# A helical minibinder on an acyl carrier protein

The surface covered by the binder was a largely helical face of an acyl carrier protein from a candidate division NC10 bacterium. Methionine, leucine and phenylalanine side chains formed a nonpolar patch there, bordered by acidic residues and a short loop.

Target sequence: MQAMKEQYSPMADGGTSYETILKDIFARLEPHAKSGRELSESTDLNRDLNLDSLAVMELMFELEDRFNISVPMNLLPEVSTIGDLAKLVQRIEARRR

Starting binder, 87 residues: SRERERRRRERLDRFARKLLEGLYFLREEIKDGEPDVLEEVKNMRTFANAFYRRTADDPEMDSDRRRVERALEEAEEAAEERLRRSR

Backbone model:
């Protein structure tokens, strides 16, 4: 969807870029990476990294503190991949500005 | 250490608060007649069960577990009542 890409570009909202958020998430998840597999934005948090809903919530708390946001819990079911999480974080942070 | 345990307890308290806030919001959606409330109640049940498993060995979290379960049961009951009335 063209509008989604445009809405979340690094310069549109004055917020933290998608790439910056993505790098932060990669660094936090590096210990969970399986041998010989590199993390990517398409990496699934549950299927590929074995993170259950509690682990995802704890990761989200770290991101809330890092980016000074509060993520509504009812949006977490929308998150499957690292990219989904980064987009959610960026969206929430942008709305605060 | 005490500092590590304090941070862990703060995260668990934060998890409980997120659950309660979500359940309170969900009860208002049920009262307002929103269409997808059953799916949201099931999602909240899944998160609550994860909280119960994480805190099972912690008696200091017992009151939080009870608060979350009560709020969740009330949301489930409200959703069921709304479905009965719509028939």
């Amino acid at each position: 969807m063209q509008a989604m890409k445009e809405q979340y570009s690094p310069m549109a909202d004055g917020g933290t870029s998608y790439e910056t958020i993505l790098k932060d998430i990669f660094a936090r998840l590096e210990p969970h990476a399986k041998s010989g597999r590199e993390l990517s934005e398409s990496t699934d948090l549950n299927r590929d990294l074995n993170l259950d809903s509690l682990a995802v919530m704890e990761l989200m708390f770290e991101l809330e503190d890092r980016f000074n946001i509060s993520v509504p819990m009812n949006l977490l079911p929308e998150v499957s991949t690292i990219g989904d999480l980064a987009k959610l974080v960026q969206r929430i942070e942008a709305r605060r500005r | 250490s005490r500092e590590r345990e304090r941070r862990r307890r703060e995260r668990l308290d934060r998890f409980a608060r997120k659950l309660l806030e979500g359940l309170y919001f969900l009860r208002e959606e049920i009262k307002d007649g929103e269409p997808d409330v059953l799916e949201e109640v099931k999602n909240m049940r899944t998160f609550a069960n994860a909280f119960y498993r994480r805190t099972a060995d912690d008696p200091e979290m017992d009151s939080d577990r009870r608060r979350v379960e009560r709020a969740l049961e009330e949301a489930e009951e409200a959703a069921e009542e709304r479905l009965r009335r719509s028939r």

All structures and effects on binding described here were computed, not measured. Each candidate was made from the running best and compared with it, and its edits were carried forward only if it took over that role.

## The two contact helices

At the start, the binder's first helix lay against target Phe61 and its acidic neighbors, while the second reached target Met73, Leu76 and Pro77.

The first candidate combined R14K and F47L, and computed binding went down. Binder Arg14 had rested on target Phe61 and formed salt bridges with Glu64 and Asp65, while binder Phe47 had covered target Ser53, Met73 and Leu76. The variant could not be placed with confidence. Lysine kept the charge and leucine the nonpolar character, so side-chain shape may have mattered at either site.

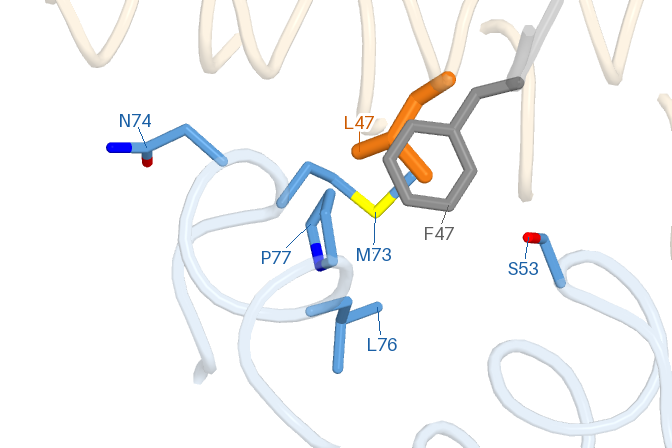
F47L with target Ser53, Met73, Asn74, Leu76 and Pro77, colored as in all close-ups: old side chain gray, new one orange, target residues blue. Only one of the repeated predictions is pictured each time, with dashes for its possible hydrogen bonds; the description keeps to bonds found in a majority of the models.

F25T with T55S gave a better predicted binder, which became the running best. Neither position held a steady contact with the target before or after. Binder Arg11 newly leaned on target Glu58 and formed a salt bridge with it, but the contacts did not reveal how either edit contributed.

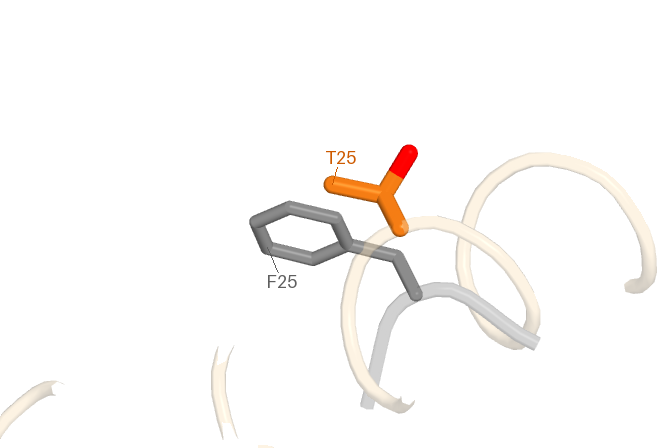
F25T, with no target residue near enough to draw.

## The Pro77 edge and the nonpolar center

With N43S, computed binding went up sharply, and this candidate became the running best. Binder Asn43 had pressed against target Pro77, whereas serine only grazed it. The link from binder Arg11 to target Glu58 disappeared, as did that from binder Phe15 to target Leu54. A gain despite these losses suggested that the larger polar amide had been crowded or poorly solvated beside the proline ring.

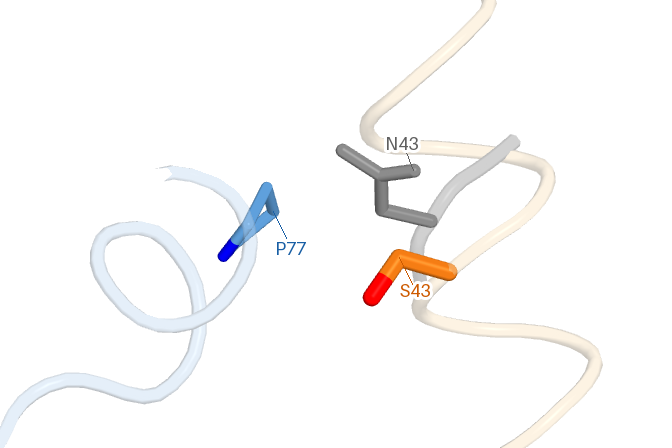
N43S beside target Pro77.

L19Y was predicted to destabilize the complex greatly. Like leucine, the tyrosine lay against target Met73, but its surroundings shifted. Binder Phe47 lost target Met57, binder Phe15 gained target Leu54 and Met73, and binder Arg53 paired with target Asp52. The bulkier, hydroxyl-bearing ring probably disturbed a close nonpolar fit.

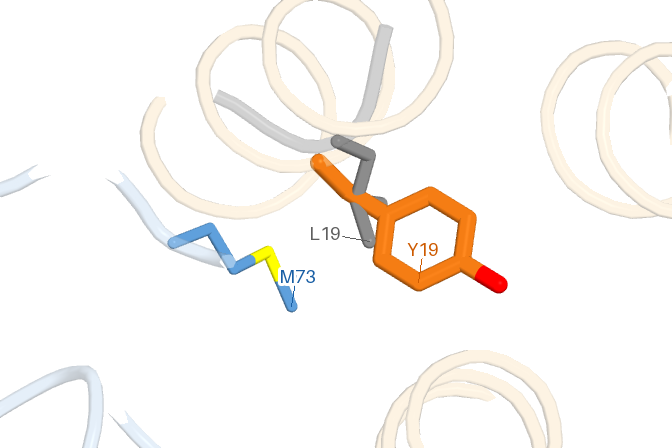
L19Y against target Met73.

Pairing F15L with Y52L produced a much poorer predicted binder. Binder Leu15 still met target Met57 and Phe61, as the phenylalanine had, and binder position 52 made no lasting contact in either form. Leucine may have filled the space less fully, although an effect of Y52L on the binder's fold could not be excluded.

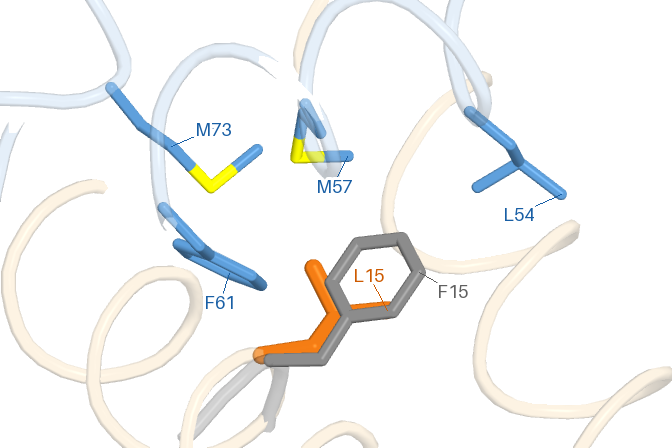
F15L among target Leu54, Met57, Phe61 and Met73.

## The first helix and the acidic rim

E10A left computed binding essentially unchanged and was not kept. Neither glutamate nor alanine engaged the target steadily, consistent with a position outside the interface.

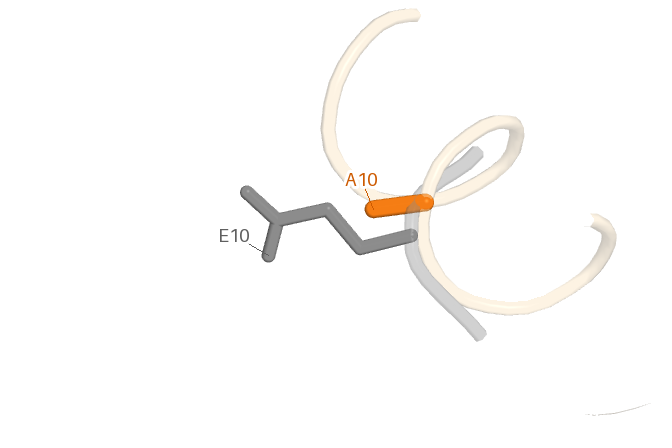
E10A, with no target residue within drawing range.

K18R was computed to be strongly unfavorable. Binder Lys18 had lain along target Met57, Phe61 and Met73, formed a salt bridge with Glu64, and hydrogen-bonded to Ser70 and the backbone of Val71. Arginine preserved most of this but lost Phe61 and Ser70. Its broad, flat guanidinium group apparently fitted poorly where lysine's compact ammonium group had served several partners at once.

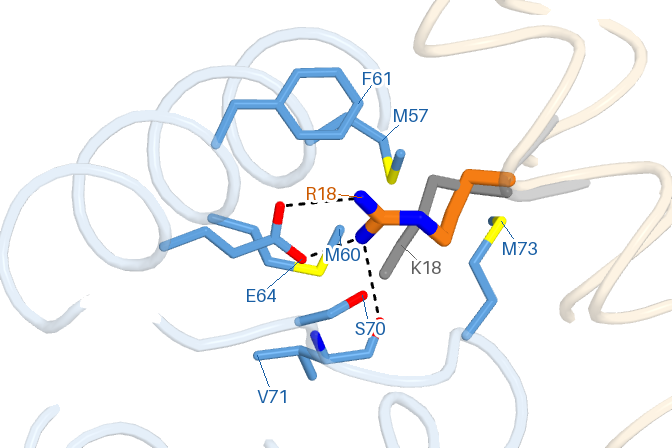
K18R with target Met57, Met60, Phe61, Glu64, Ser70, Val71 and Met73.

Computed binding went down with R11L. Binder Arg11 had only brushed target Phe61, whereas leucine settled against Leu54, Glu58 and Phe61. Binder Phe15 gained target Leu54 but lost Phe61, and binder Arg54 paired with target Asp52. The added contacts may have been outweighed by the lost aromatic pairing, or by removing a positive charge near an acidic surface.

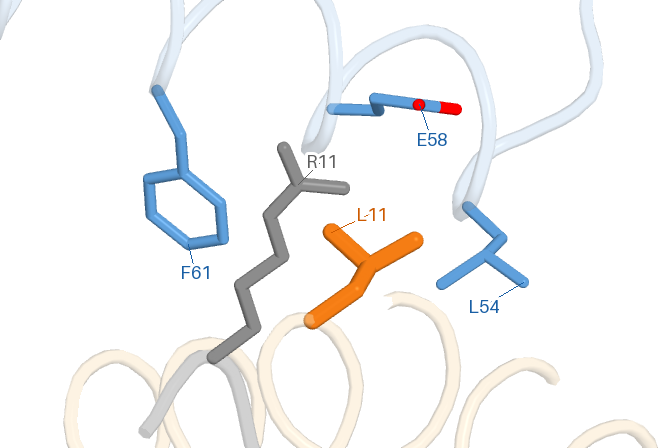
R11L with target Leu54, Glu58 and Phe61.

## Around Met73 and Phe61

L19R made a far poorer predicted binder. Binder Leu19 had nestled against target Met73, and with arginine no reliable arrangement of the complex emerged. A long, charged side chain was presumably costly to bury against methionine.

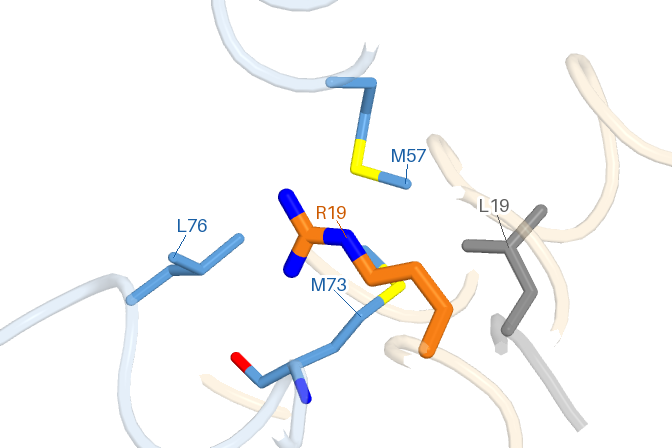
L19R laid onto the earlier design's pose, with target Met57, Met73 and Leu76.

Together, K18F and S43V sent computed binding steeply down, and the binder's position became uncertain. Phenylalanine could not reproduce the bonds from binder Lys18 to target Glu64, Ser70 and Val71, while valine added branched bulk beside target Pro77. Either edit could have contributed.

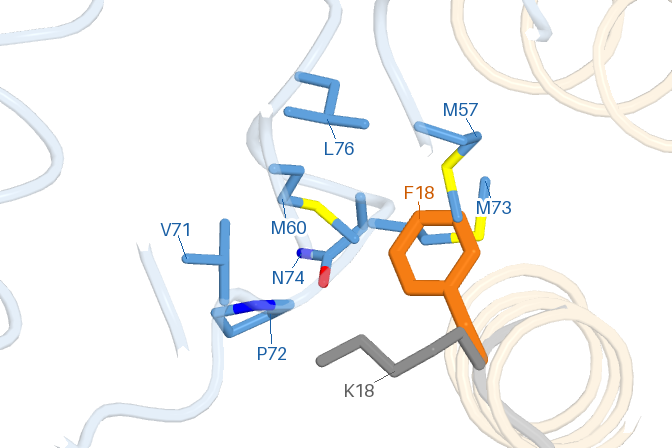
K18F superposed on the earlier design's pose, with target Met57, Met60, Val71, Pro72, Met73, Asn74 and Leu76.

The candidate carrying R14D and L19A was predicted to destabilize the complex severely, and it yielded no trustworthy model. Binder Arg14 had hydrogen-bonded to the backbone of target Phe61, besides resting on that residue and pairing with Glu64 and Asp65. Aspartate would be expected to repel those acids, and alanine to leave a gap at target Met73, but the two effects were not separated.

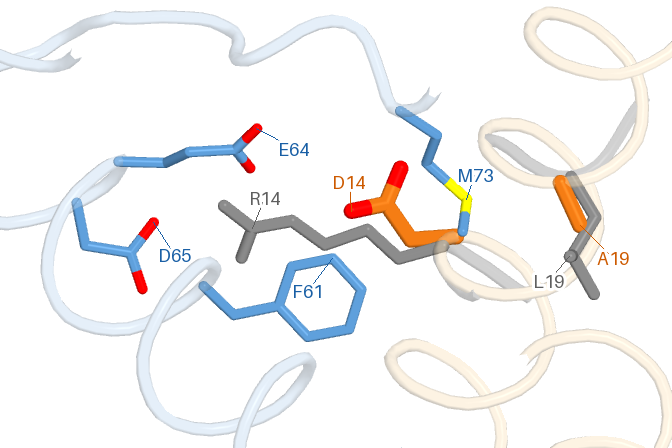
R14D and L19A laid onto the earlier design's pose, with target Phe61, Glu64, Asp65 and Met73.

F15Y with F47T was computed to be highly unfavorable. Binder Tyr15 kept target Met57 but traded Phe61 for Leu54, while binder Arg11 came to rest on target Phe61. Binder Phe47 had spanned target Ser53, Val56, Met57, Met73 and Leu76, of which threonine reached only Met73. That shrunken footprint was a plausible cause, though the new hydroxyl at position 15 may have shared the cost.

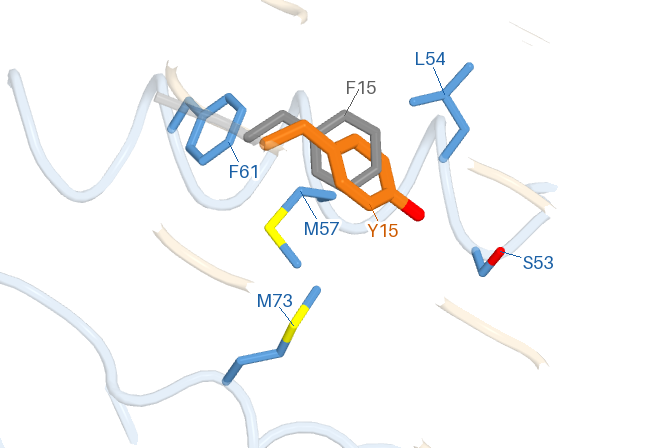
F15Y with target Ser53, Leu54, Met57, Phe61 and Met73.

After R14E and K18N, computed binding went down heavily, and the binder adopted a different pose. Binder Glu14 now lay on target Met57 and Met73, and binder Asn18 on target Leu54 and Met57. The salt bridges and hydrogen bonds of the original pair were gone, suggesting that these basic residues had jointly held the helix in register.

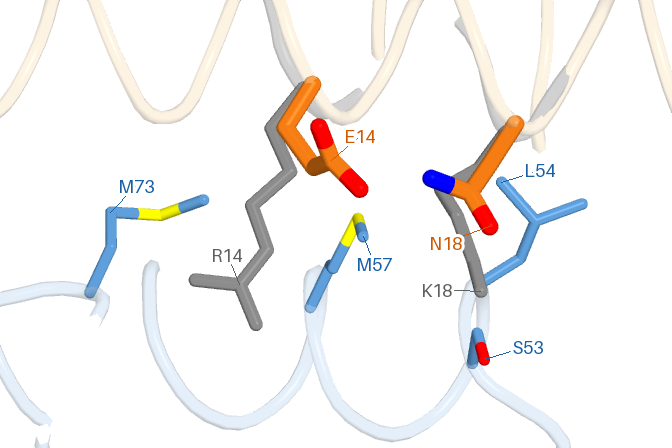
K18N and R14E, the old binder laid onto the new pose, with target Ser53, Leu54, Met57 and Met73.

## The Leu54 and Asn74 flanks

E40D plus A50V gave a much poorer predicted binder. Binder Glu40 had skimmed target Asn74 and Pro77, and the shorter aspartate lost steady contact. Valine at binder position 50 touched target Leu54 as alanine had, while binder Arg11 gained target Phe61 and a salt bridge to Asp65. Crowding by valine was possible, but the contacts gave no clear explanation.

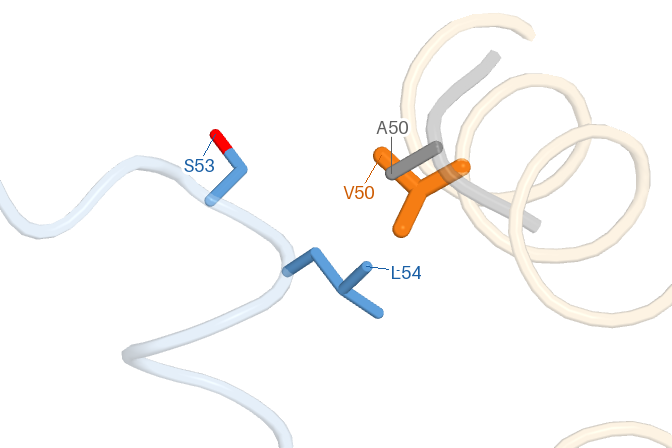
A50V beside target Ser53 and Leu54.

Combining D13S with F15L was predicted to destabilize the complex markedly. Binder position 13 stayed clear of the target, and binder Leu15 again retained target Met57 and Phe61. F15L had now failed alongside different edits outside the interface, which pointed toward the missing ring without isolating it.

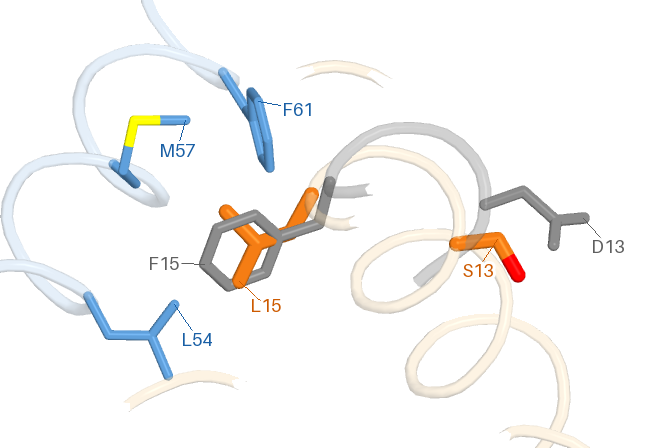
F15L and D13S, with target Leu54, Met57 and Phe61.

For L19E with S43E, computed binding went far down, and no dependable placement was found. Carboxylates replaced the binder's leucine at target Met73 and its serine near target Pro77. Both would face nonpolar side chains on an already acidic protein, a likely mismatch.

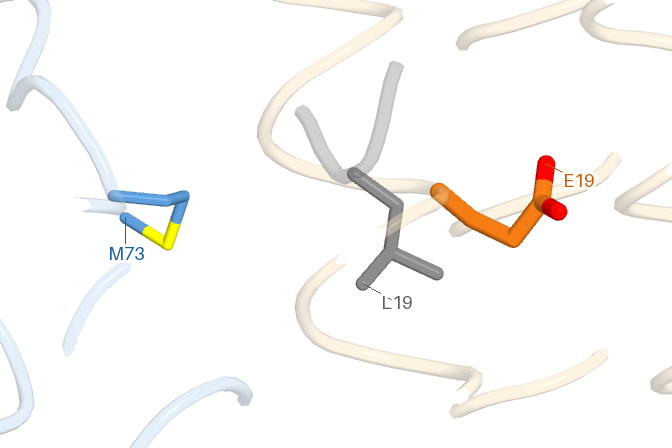
L19E next to target Met73.

R11F with E40Q was computed to be favorable, and this candidate became the running best. Where binder Arg11 had grazed target Phe61, phenylalanine covered Leu54, Met57, Glu58 and Phe61. Unlike the earlier leucine, it reached Met57, and binder Phe15 kept its hold on target Phe61. Binder Gln40 settled against target Asn74, which glutamate had only skimmed, and removed a negative charge. Either edit, or both, could have supplied the gain.

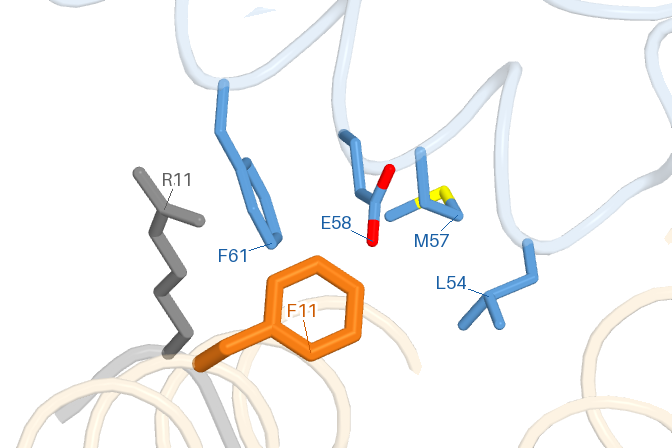
R11F against target Leu54, Met57, Glu58 and Phe61.

## The interface as a whole

The best design overall carried R11F, F25T, E40Q, N43S and T55S. It was a far better predicted binder than the start, with a confidently modelled interface.

Final sequence: SRERERRRREFLDRFARKLLEGLYTLREEIKDGEPDVLEQVKSMRTFANAFYRRSADDPEMDSDRRRVERALEEAEEAAEERLRRSR

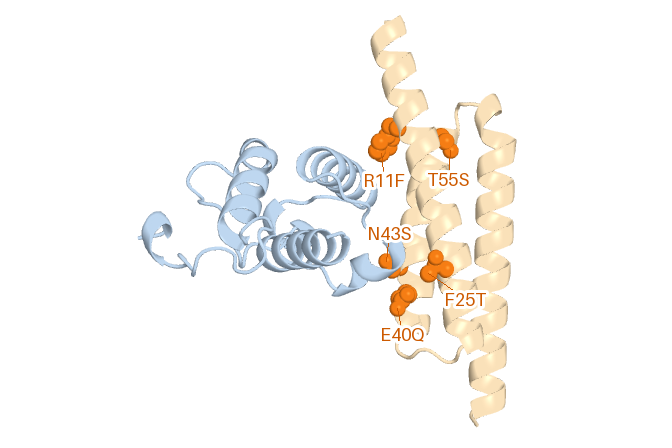
The final complex, target pale blue and binder pale orange, with side chains that differ from the start as orange spheres.

Across the target's nonpolar patch, the predictions favored phenylalanine at binder positions 15 and 47, with leucine at 19 against target Met73, which binder Met44 also touched. They favored arginine at 14 for target Glu64 and Asp65, and specifically lysine at 18 for target Glu64, Ser70 and the Val71 backbone. At the edges, they preferred a small serine at 43 beside target Pro77 and, as a pair, phenylalanine at 11 over target Leu54 and Phe61 with glutamine at 40 against target Asn74.

The predictions disfavored tyrosine or arginine at binder position 19, arginine at 18 and leucine at 11. On the less direct evidence of paired edits, they also argued against shrinking the rings at 15 and 47 or placing acids at 14, 19 or 43. Keeping a charge or adding contacts was not enough: the modelled surface appeared to reward side chains whose shape fitted without displacing their neighbors.